# Changing a nanobody's interface with a DUF4376 protein

The surface covered by this nanobody consisted of a helix and neighboring strands and loops of a DUF4376 domain-containing protein from Aquitalea sp. USM4. It offered an acidic patch, a largely nonpolar stretch of helix, and lysines on the strands.

Target sequence: MVRIAIIRINHMTIWFNKKDGTLHDDMDGAALALPGWPQGMVKATAEQINPPATLAIVQSTQSAVIDQAYSAAVTADISFTTAAGVTATFQADPDSQQVLSVSLQGYERAGAVPDGFFWKATDNTKVPFTLTDLGALDKAMLDRGWVAFQKKTTLKEAIAAATTVAEVQSITWS

Starting binder: DVQLQASGGGSVQAGGSLRLSCVASQNIYDFNSMGWYRQVPGSQRERVALIVDDFPNYAGSVEGRFTISRDNAKNSIYLQMNNLKPEDSAVYYCRAYDDSDYWGQGTQVTVSS

Predicted structure:
């Protein structure tokens, strides 16, 4: 079986088949004598062994890492303080954001929340909430999302503009 | 543990109607939301409708055709599905959500041309 060669640092020769673009490790010369060794191959250049597409792959990979960090940042639990001064931590996963959005829109149309209305914190504490508090929590999530979106955009633009693998790898969410 | 029992699926011709029911084993007041999701083989489950208190929310593809409702006395939610299309064919799952997910077993809806 012809083995697809990977980059190795010492003592093997990598050959390039111009007909199909494949790379072949001669196994320090031993494979040249095997039946079926392709004829007319040339020694692979360093660029054929390690093509410039490596930068594009690293750019794509690092851009995806930034996307994942963004998603985590905008869905993390959120600390919030009500107008009455109660501070608690609330879920902000996508389902919880949707519950908040539906609740806020519904009570805005109704003009008020019911007597005794509350929002549950991550520890299941029932925190008294006003309609104003619902809107402020929603705004806090939106404001965090806007900041995170701008950060994501800046980092992805830097990744796309980078000219070396090392430069790309230095661009992180931190 | 929370039990959700979905029912009301079946086969209908395009343009027909079905009503799905989901009965919970506990008071549905305790959930942050309840809703209906659907899945065709090989795809992710997708939201069809959800209800928060008495406020419904619909996927765009079903808005105007489907109506979610709840009956707190029966610990139940319902999905009235009107003007059904072949693309509505799926397994429909009832969901209840608070800080945990609870899912029913699903009920098959098949809409033929």
């Amino acid at each position: 079986m012809v083995r697809i060669a990977i980059i190795r640092i010492n003592h093997m020769t990598i050959w390039f088949n111009k007909k199909d673009g494949t790379l072949h490790d001669d196994m320090d010369g031993a494979a040249l004598a095997l039946p079926g060794w392709p004829q007319g191959m040339v020694k692979a250049t360093a660029e054929q062994i390690n093509p410039p597409a490596t930068l594009a792959i690293v750019q794509s990979t690092q851009s995806a890492v930034i996307d994942q960090a963004y998603s985590a940042a905008v869905t993390a639990d959120i600390s919030f303080t009500t107008a009455a001064g109660v501070t608690a931590t609330f879920q902000a996963d996508p389902d919880s954001q949707q519950v908040l959005s539906v609740s806020l829109q519904g009570y805005e149309r109704a003009g008020a929340v019911p007597d005794g209305f509350f929002w549950k914190a991550t520890d299941n504490t029932k925190v008294p909430f006003t309609l104003t508090d619902l809107g402020a929590l929603d705004k806090a999530m939106l404001d965090r999302g806007w900041v995170a979106f701008q950060k994501k955009t800046t980092l992805k633009e830097a990744i796309a503009a980078a000219t070396t693998v090392a430069e790309v790898q230095s661009i992180t969410w931190s | 543990d929370v039990q959700l029992q979905a029912s009301g699926g079946g086969s209908v011709q395009a343009g027909g109607s079905l009503r799905l029911s989901c009965v919970a084993s506990q008071n549905i007041y305790d959930f942050n939301s309840m809703g209906w999701y659907r899945q065709v083989p090989g795809s992710q489950r997708e939201r069809v409708a959800l209800i928060v208190d008495d406020f419904p929310n619909y996927a765009g593809s079903v808005e105007g055709r489907f109506t979610i409702s709840r009956d707190n006395a029966k610990n139940s939610i319902y999905l009235q599905m009107n003007n059904l299309k072949p693309e509505d064919s799926a397994v429909y799952y009832c969901r209840a959500y608070d800080d945990s997910d609870y899912w029913g077993q699903g009920t098959q809806v098949t809409v033929s041309s």

All structures and binding effects here were computed and would need confirming by experiment. Residues are numbered sequentially along each chain, without an antibody scheme. Each variant changed the best binder so far, called the template.

## N32K and Y97K

Binder N32, in CDR1, lay against target V99. Binder Y97, in CDR3, hydrogen-bonded to target Q91, D93 and S96 and rested on D95. Making both lysines was predicted to destabilize the complex, so the template stayed. K32 touched target V99 and W119, while K97 touched only S96. Binder D98 gained a salt bridge to target K120, but this perhaps could not make up for the missing ring.

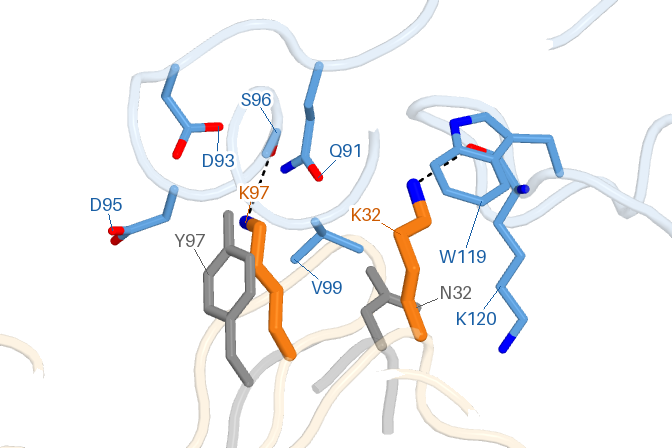
Y97K and N32K, with old side chains gray, new ones orange, and target Q91, D93, D95, S96, V99, W119 and K120 blue. These views use one predicted model apiece and draw its polar contacts as dashes; only those that persist from model to model count as bonds in the text.

## N32L and L50V

Binder N32, on target V99, became leucine, and L50, in CDR2 against target Q98, became valine. This variant was expected to bind far less tightly than the template and was dropped. No reliable complex emerged, leaving the cause unclear.

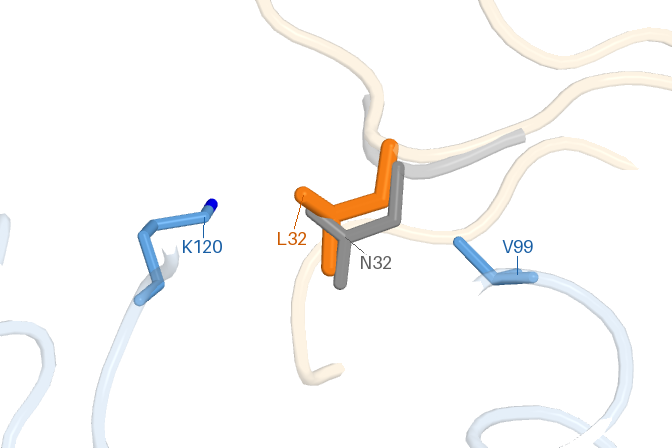
N32L overlaid on the template's pose, with target V99 and K120.

## N32D and Y97V

Aspartate replaced binder N32 beside target V99, and valine replaced Y97, the partner of target Q91, D93 and S96. The pair was predicted to bind much more weakly and was set aside. Its placement was uncertain, though valine could supply neither tyrosine's broad ring nor its hydroxyl.

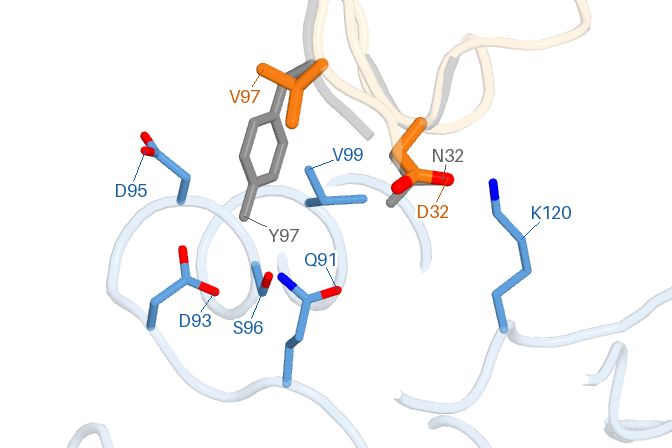
Y97V and N32D overlaid on the template's pose, with target Q91, D93, D95, S96, V99 and K120.

## D101S

Binder D101, in CDR3, sat close to the similarly negative target D95. For predicted binding, its change to serine was beneficial, and this variant became the template. S101 made no consistent contact, so the gain probably came from relieving charge repulsion.

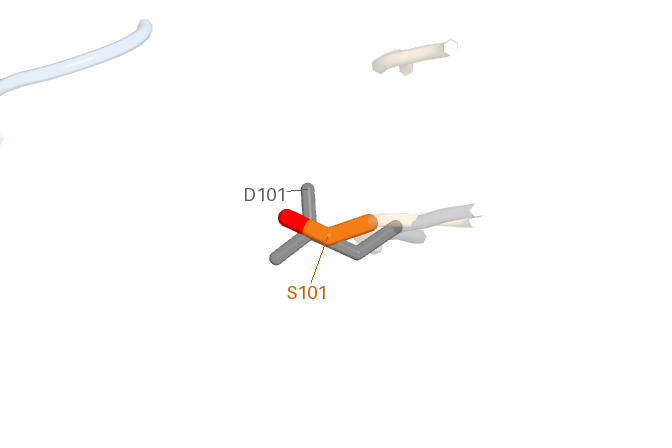
D101S, with no target residue near enough to draw.

## D30E and N32G

In CDR1, binder D30, which had a backbone hydrogen bond with target K120, became glutamate, while N32, on target V99, became glycine. Together they hardly altered computed binding, and the template stayed. Both new residues only grazed those partners. A new salt bridge from binder D98 to target K120 may have compensated.

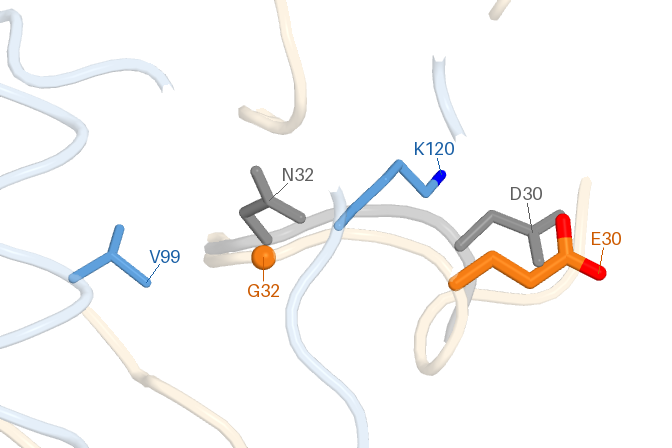
N32G and D30E beside target V99 and K120.

## Y97F

This change removed the hydroxyl from binder Y97, which hydrogen-bonded to target Q91, D93 and S96. With it, the binder was expected to bind about as before, so the template kept tyrosine. F97 lay against target D95, S96 and V99, suggesting that ring packing could stand in for the hydrogen bonds.

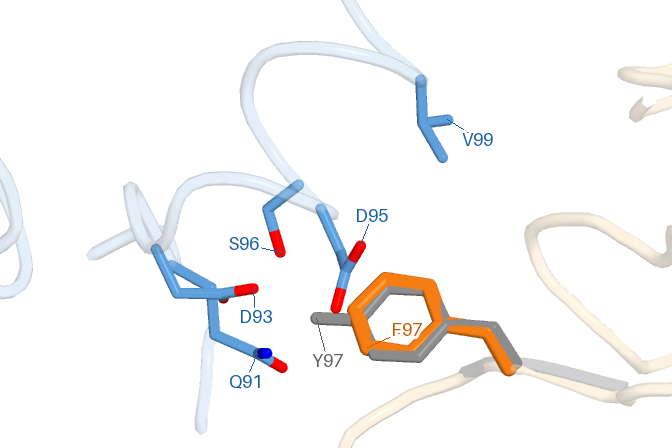
Y97F among target Q91, D93, D95, S96 and V99.

## R95F and Y97K

Binder R95, in CDR3, formed a salt bridge with target D95 and became phenylalanine, while Y97, bonded to target Q91, D93 and S96, became lysine. The modelled complex was greatly destabilized, and neither change was kept. No dependable structure resulted, but the ring and positive charge apparently could not simply trade places.

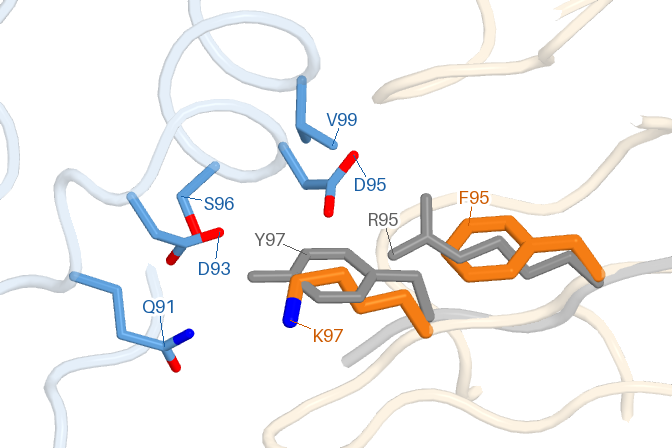
Y97K and R95F overlaid on the template's pose, with target Q91, D93, D95, S96 and V99.

## V52Y and F55I

In CDR2, binder V52 touched target V99 and V102, and binder F55 covered target G106 and Y107. With tyrosine and isoleucine respectively, the variant was predicted to bind far less tightly and was discarded. It could not be placed reliably. Tyrosine may have crowded the helix, or isoleucine may have fitted poorly where a flat ring lay over glycine.

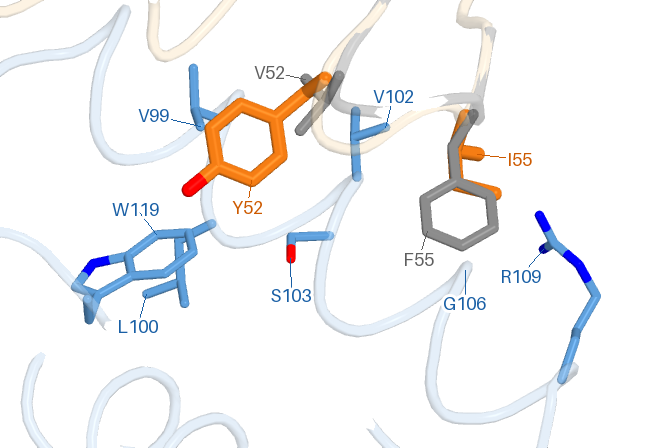
V52Y and F55I overlaid on the template's pose, with target V99, L100, V102, S103, G106, R109 and W119.

## V52A and Y97F

Binder V52, on target V99 and V102, shrank to alanine, and Y97, bonded to target Q91, D93 and S96, became phenylalanine. The combination was expected to bind much more weakly, so the template stayed. Its contacts were unresolved. Since Y97F alone had been neutral in this template, lost nonpolar packing at position 52 was the likely cause.

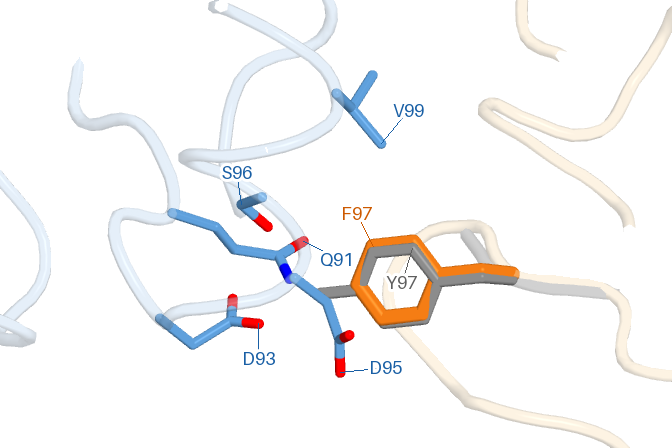
Y97F overlaid on the template's pose, with target Q91, D93, D95, S96 and V99.

## N57M and R95Y

Methionine replaced binder N57, in CDR2 against target V102, and tyrosine replaced R95, the salt-bridge partner of target D95. The pair was strongly detrimental to predicted binding and was dropped. No trustworthy complex emerged. Losing arginine's charge was again a plausible cause, although N57M could have contributed.

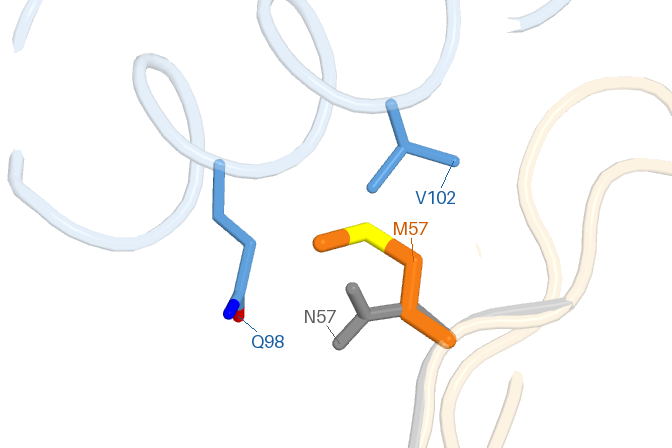
N57M overlaid on the template's pose, with target Q98 and V102.

## D54E and D98A

Binder D54, in CDR2, had no consistent partner and became glutamate, while D98, in CDR3, brushed target Q91 and K120 and became alanine. Computed binding barely moved, and the template stayed. E54 remained unengaged and A98 brushed only Q91, so there was probably little to lose.

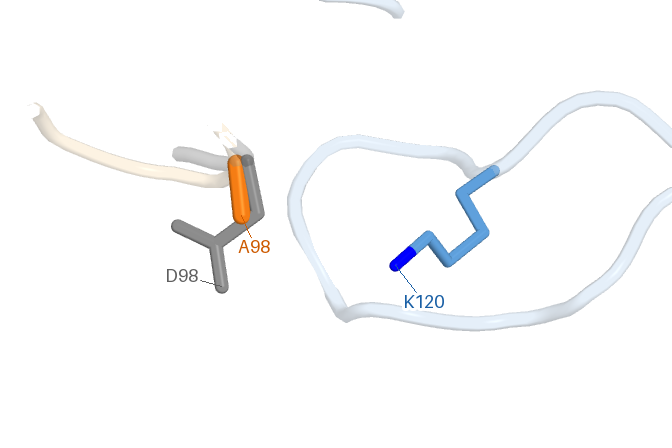
D98A beside target K120.

## Y97Q

Glutamine replaced binder Y97, which rested on target D95 and bonded to Q91, D93 and S96. The binder was then expected to hold more loosely, and the change was rejected. Q97 kept only the D95 contact, and binder N32 lost target V99. New hydrogen bonds elsewhere, to target Q98 and N124, apparently could not offset losing the aromatic ring.

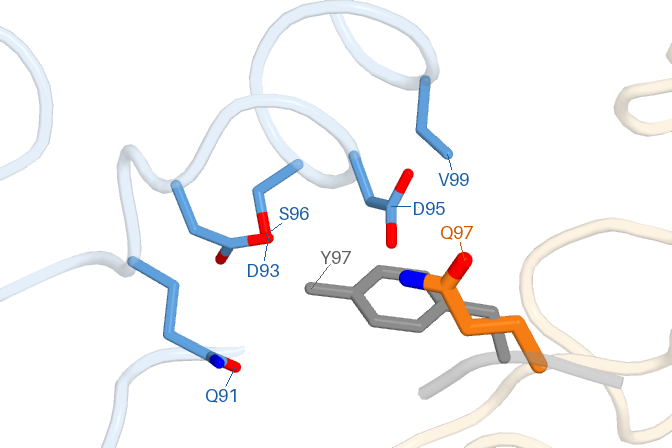
Y97Q among target Q91, D93, D95, S96 and V99.

## Y29E and S100R

Neither binder Y29, in CDR1, nor S100, in CDR3, touched the target consistently. Changing them to glutamate and arginine was predicted to stabilize the complex, and both joined D101S in the template. The new residues also lacked lasting partners, so contacts did not explain the gain.

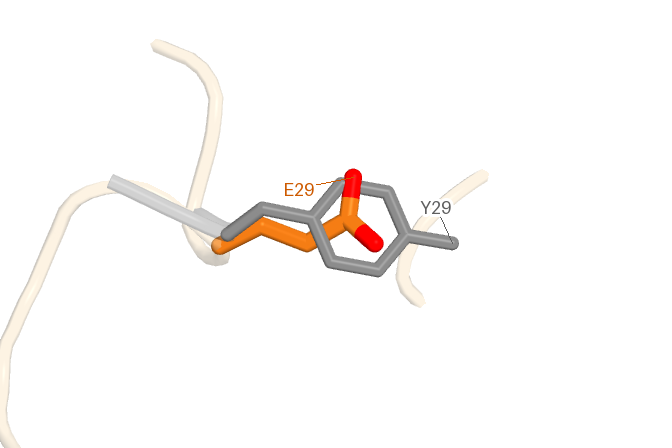
Y29E, with no target residue near enough to draw.

## S33G and D99G

Binder S33, in CDR1, grazed target V99, and binder D99, in CDR3, grazed target Q91. With glycine at both positions, the variant was expected to bind far less tightly and was dropped. Its position on the target was unclear. Glycine frees the backbone, so the pair may have left the loops too flexible.

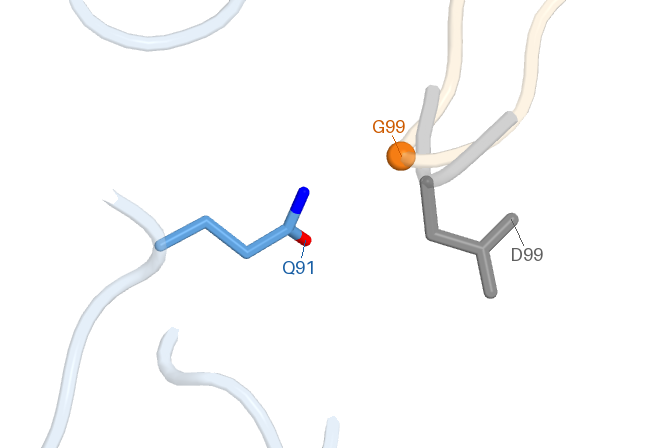
D99G overlaid on the template's pose, with target Q91.

## S33G and Y97F

Binder S33, lightly touching target V99, became glycine, and Y97, bonded to target Q91, D93 and S96, became phenylalanine. The combination was predicted to bind far more tightly and became the template. G33 still grazed V99, while F97 lay against target D95, S96 and V99. Binder D30 gained a salt bridge to target K126, and binder N32 met target W119. Removing serine's side chain perhaps let CDR1 settle against the strands. Y97F had been neutral in an earlier template, but S33G was never tried alone, so the credit belonged to the pair.

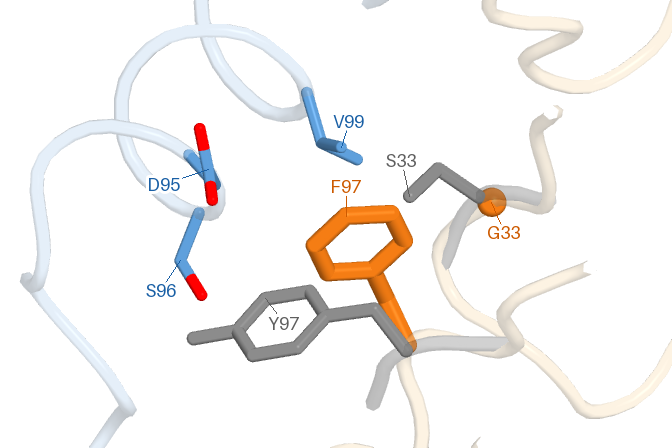
Y97F and S33G, with the old binder overlaid on the new pose, beside target D95, S96 and V99.

## N32Q and L50I

Binder N32, which touched target W119 and K120 and hydrogen-bonded to the K120 backbone, became glutamine. Binder L50, on target Q98 and V99, became isoleucine. The changes reduced predicted binding and were not kept. Q32 retained the hydrogen bond, but I50 lost target V99, binder R95 lost its salt bridge to target D93, and binder F97 lost target S96. Even modest differences in length and branching seemed to disturb the fit.

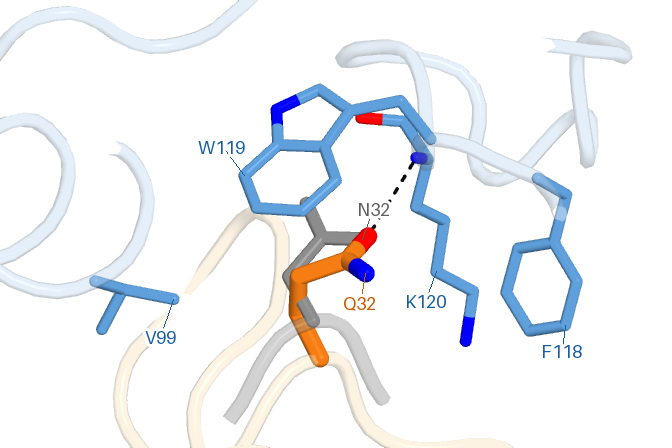
N32Q beside target V99, F118, W119 and K120.

## F97R

Binder F97, against target D95, S96 and V99, became arginine. The binder was then expected to bind far more loosely, so the template stayed. No reliable arrangement was found. Despite the nearby target aspartates, this position appeared to prefer a ring to a positive charge.

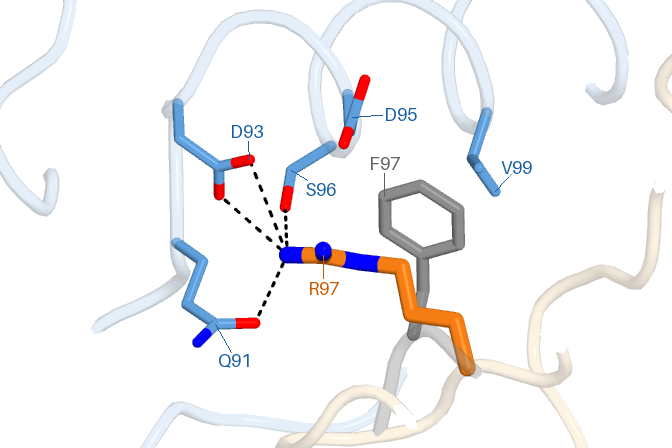
F97R among target Q91, D93, D95, S96 and V99.

## The resulting binder

The best design carried Y29E, S33G, Y97F, S100R and D101S. It was predicted to bind far better than the starting binder, with a confidently modelled interface.

Final sequence: DVQLQASGGGSVQAGGSLRLSCVASQNIEDFNGMGWYRQVPGSQRERVALIVDDFPNYAGSVEGRFTISRDNAKNSIYLQMNNLKPEDSAVYYCRAFDDRSYWGQGTQVTVSS

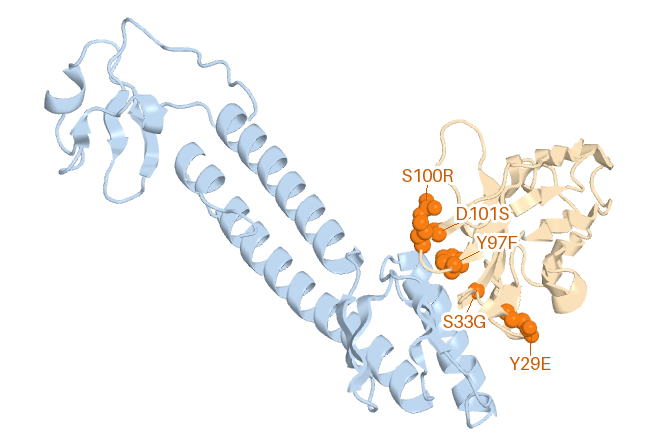
The final complex, with the target pale blue, the binder pale orange, and side chains differing from the start as orange spheres.

## What the target wanted

At the acidic patch, the predictions favored arginine at binder position 95, bridging target D93 and D95, and an aromatic ring at 97, best as phenylalanine paired with glycine at 33. Neutral serine was preferred to aspartate at 101.

Along the target helix, from Q98 to Y107, the favored design used nonpolar binder L50, V52 and F55, supported by N57 and a hydrogen bond from D53. Toward the strands, binder D30 and D98 paired with target K126 and K120 respectively, and the short amide of binder N32 reached the K120 backbone. Binder E29 and R100 were favored together, for reasons that remained unclear.

The predictions argued against a nonaromatic residue at binder position 97 and against shrinking V52. Less directly, since the changes came in pairs, they also discouraged replacing R95, reshaping L50 or F55, enlarging V52, or placing glycine at both 33 and 99.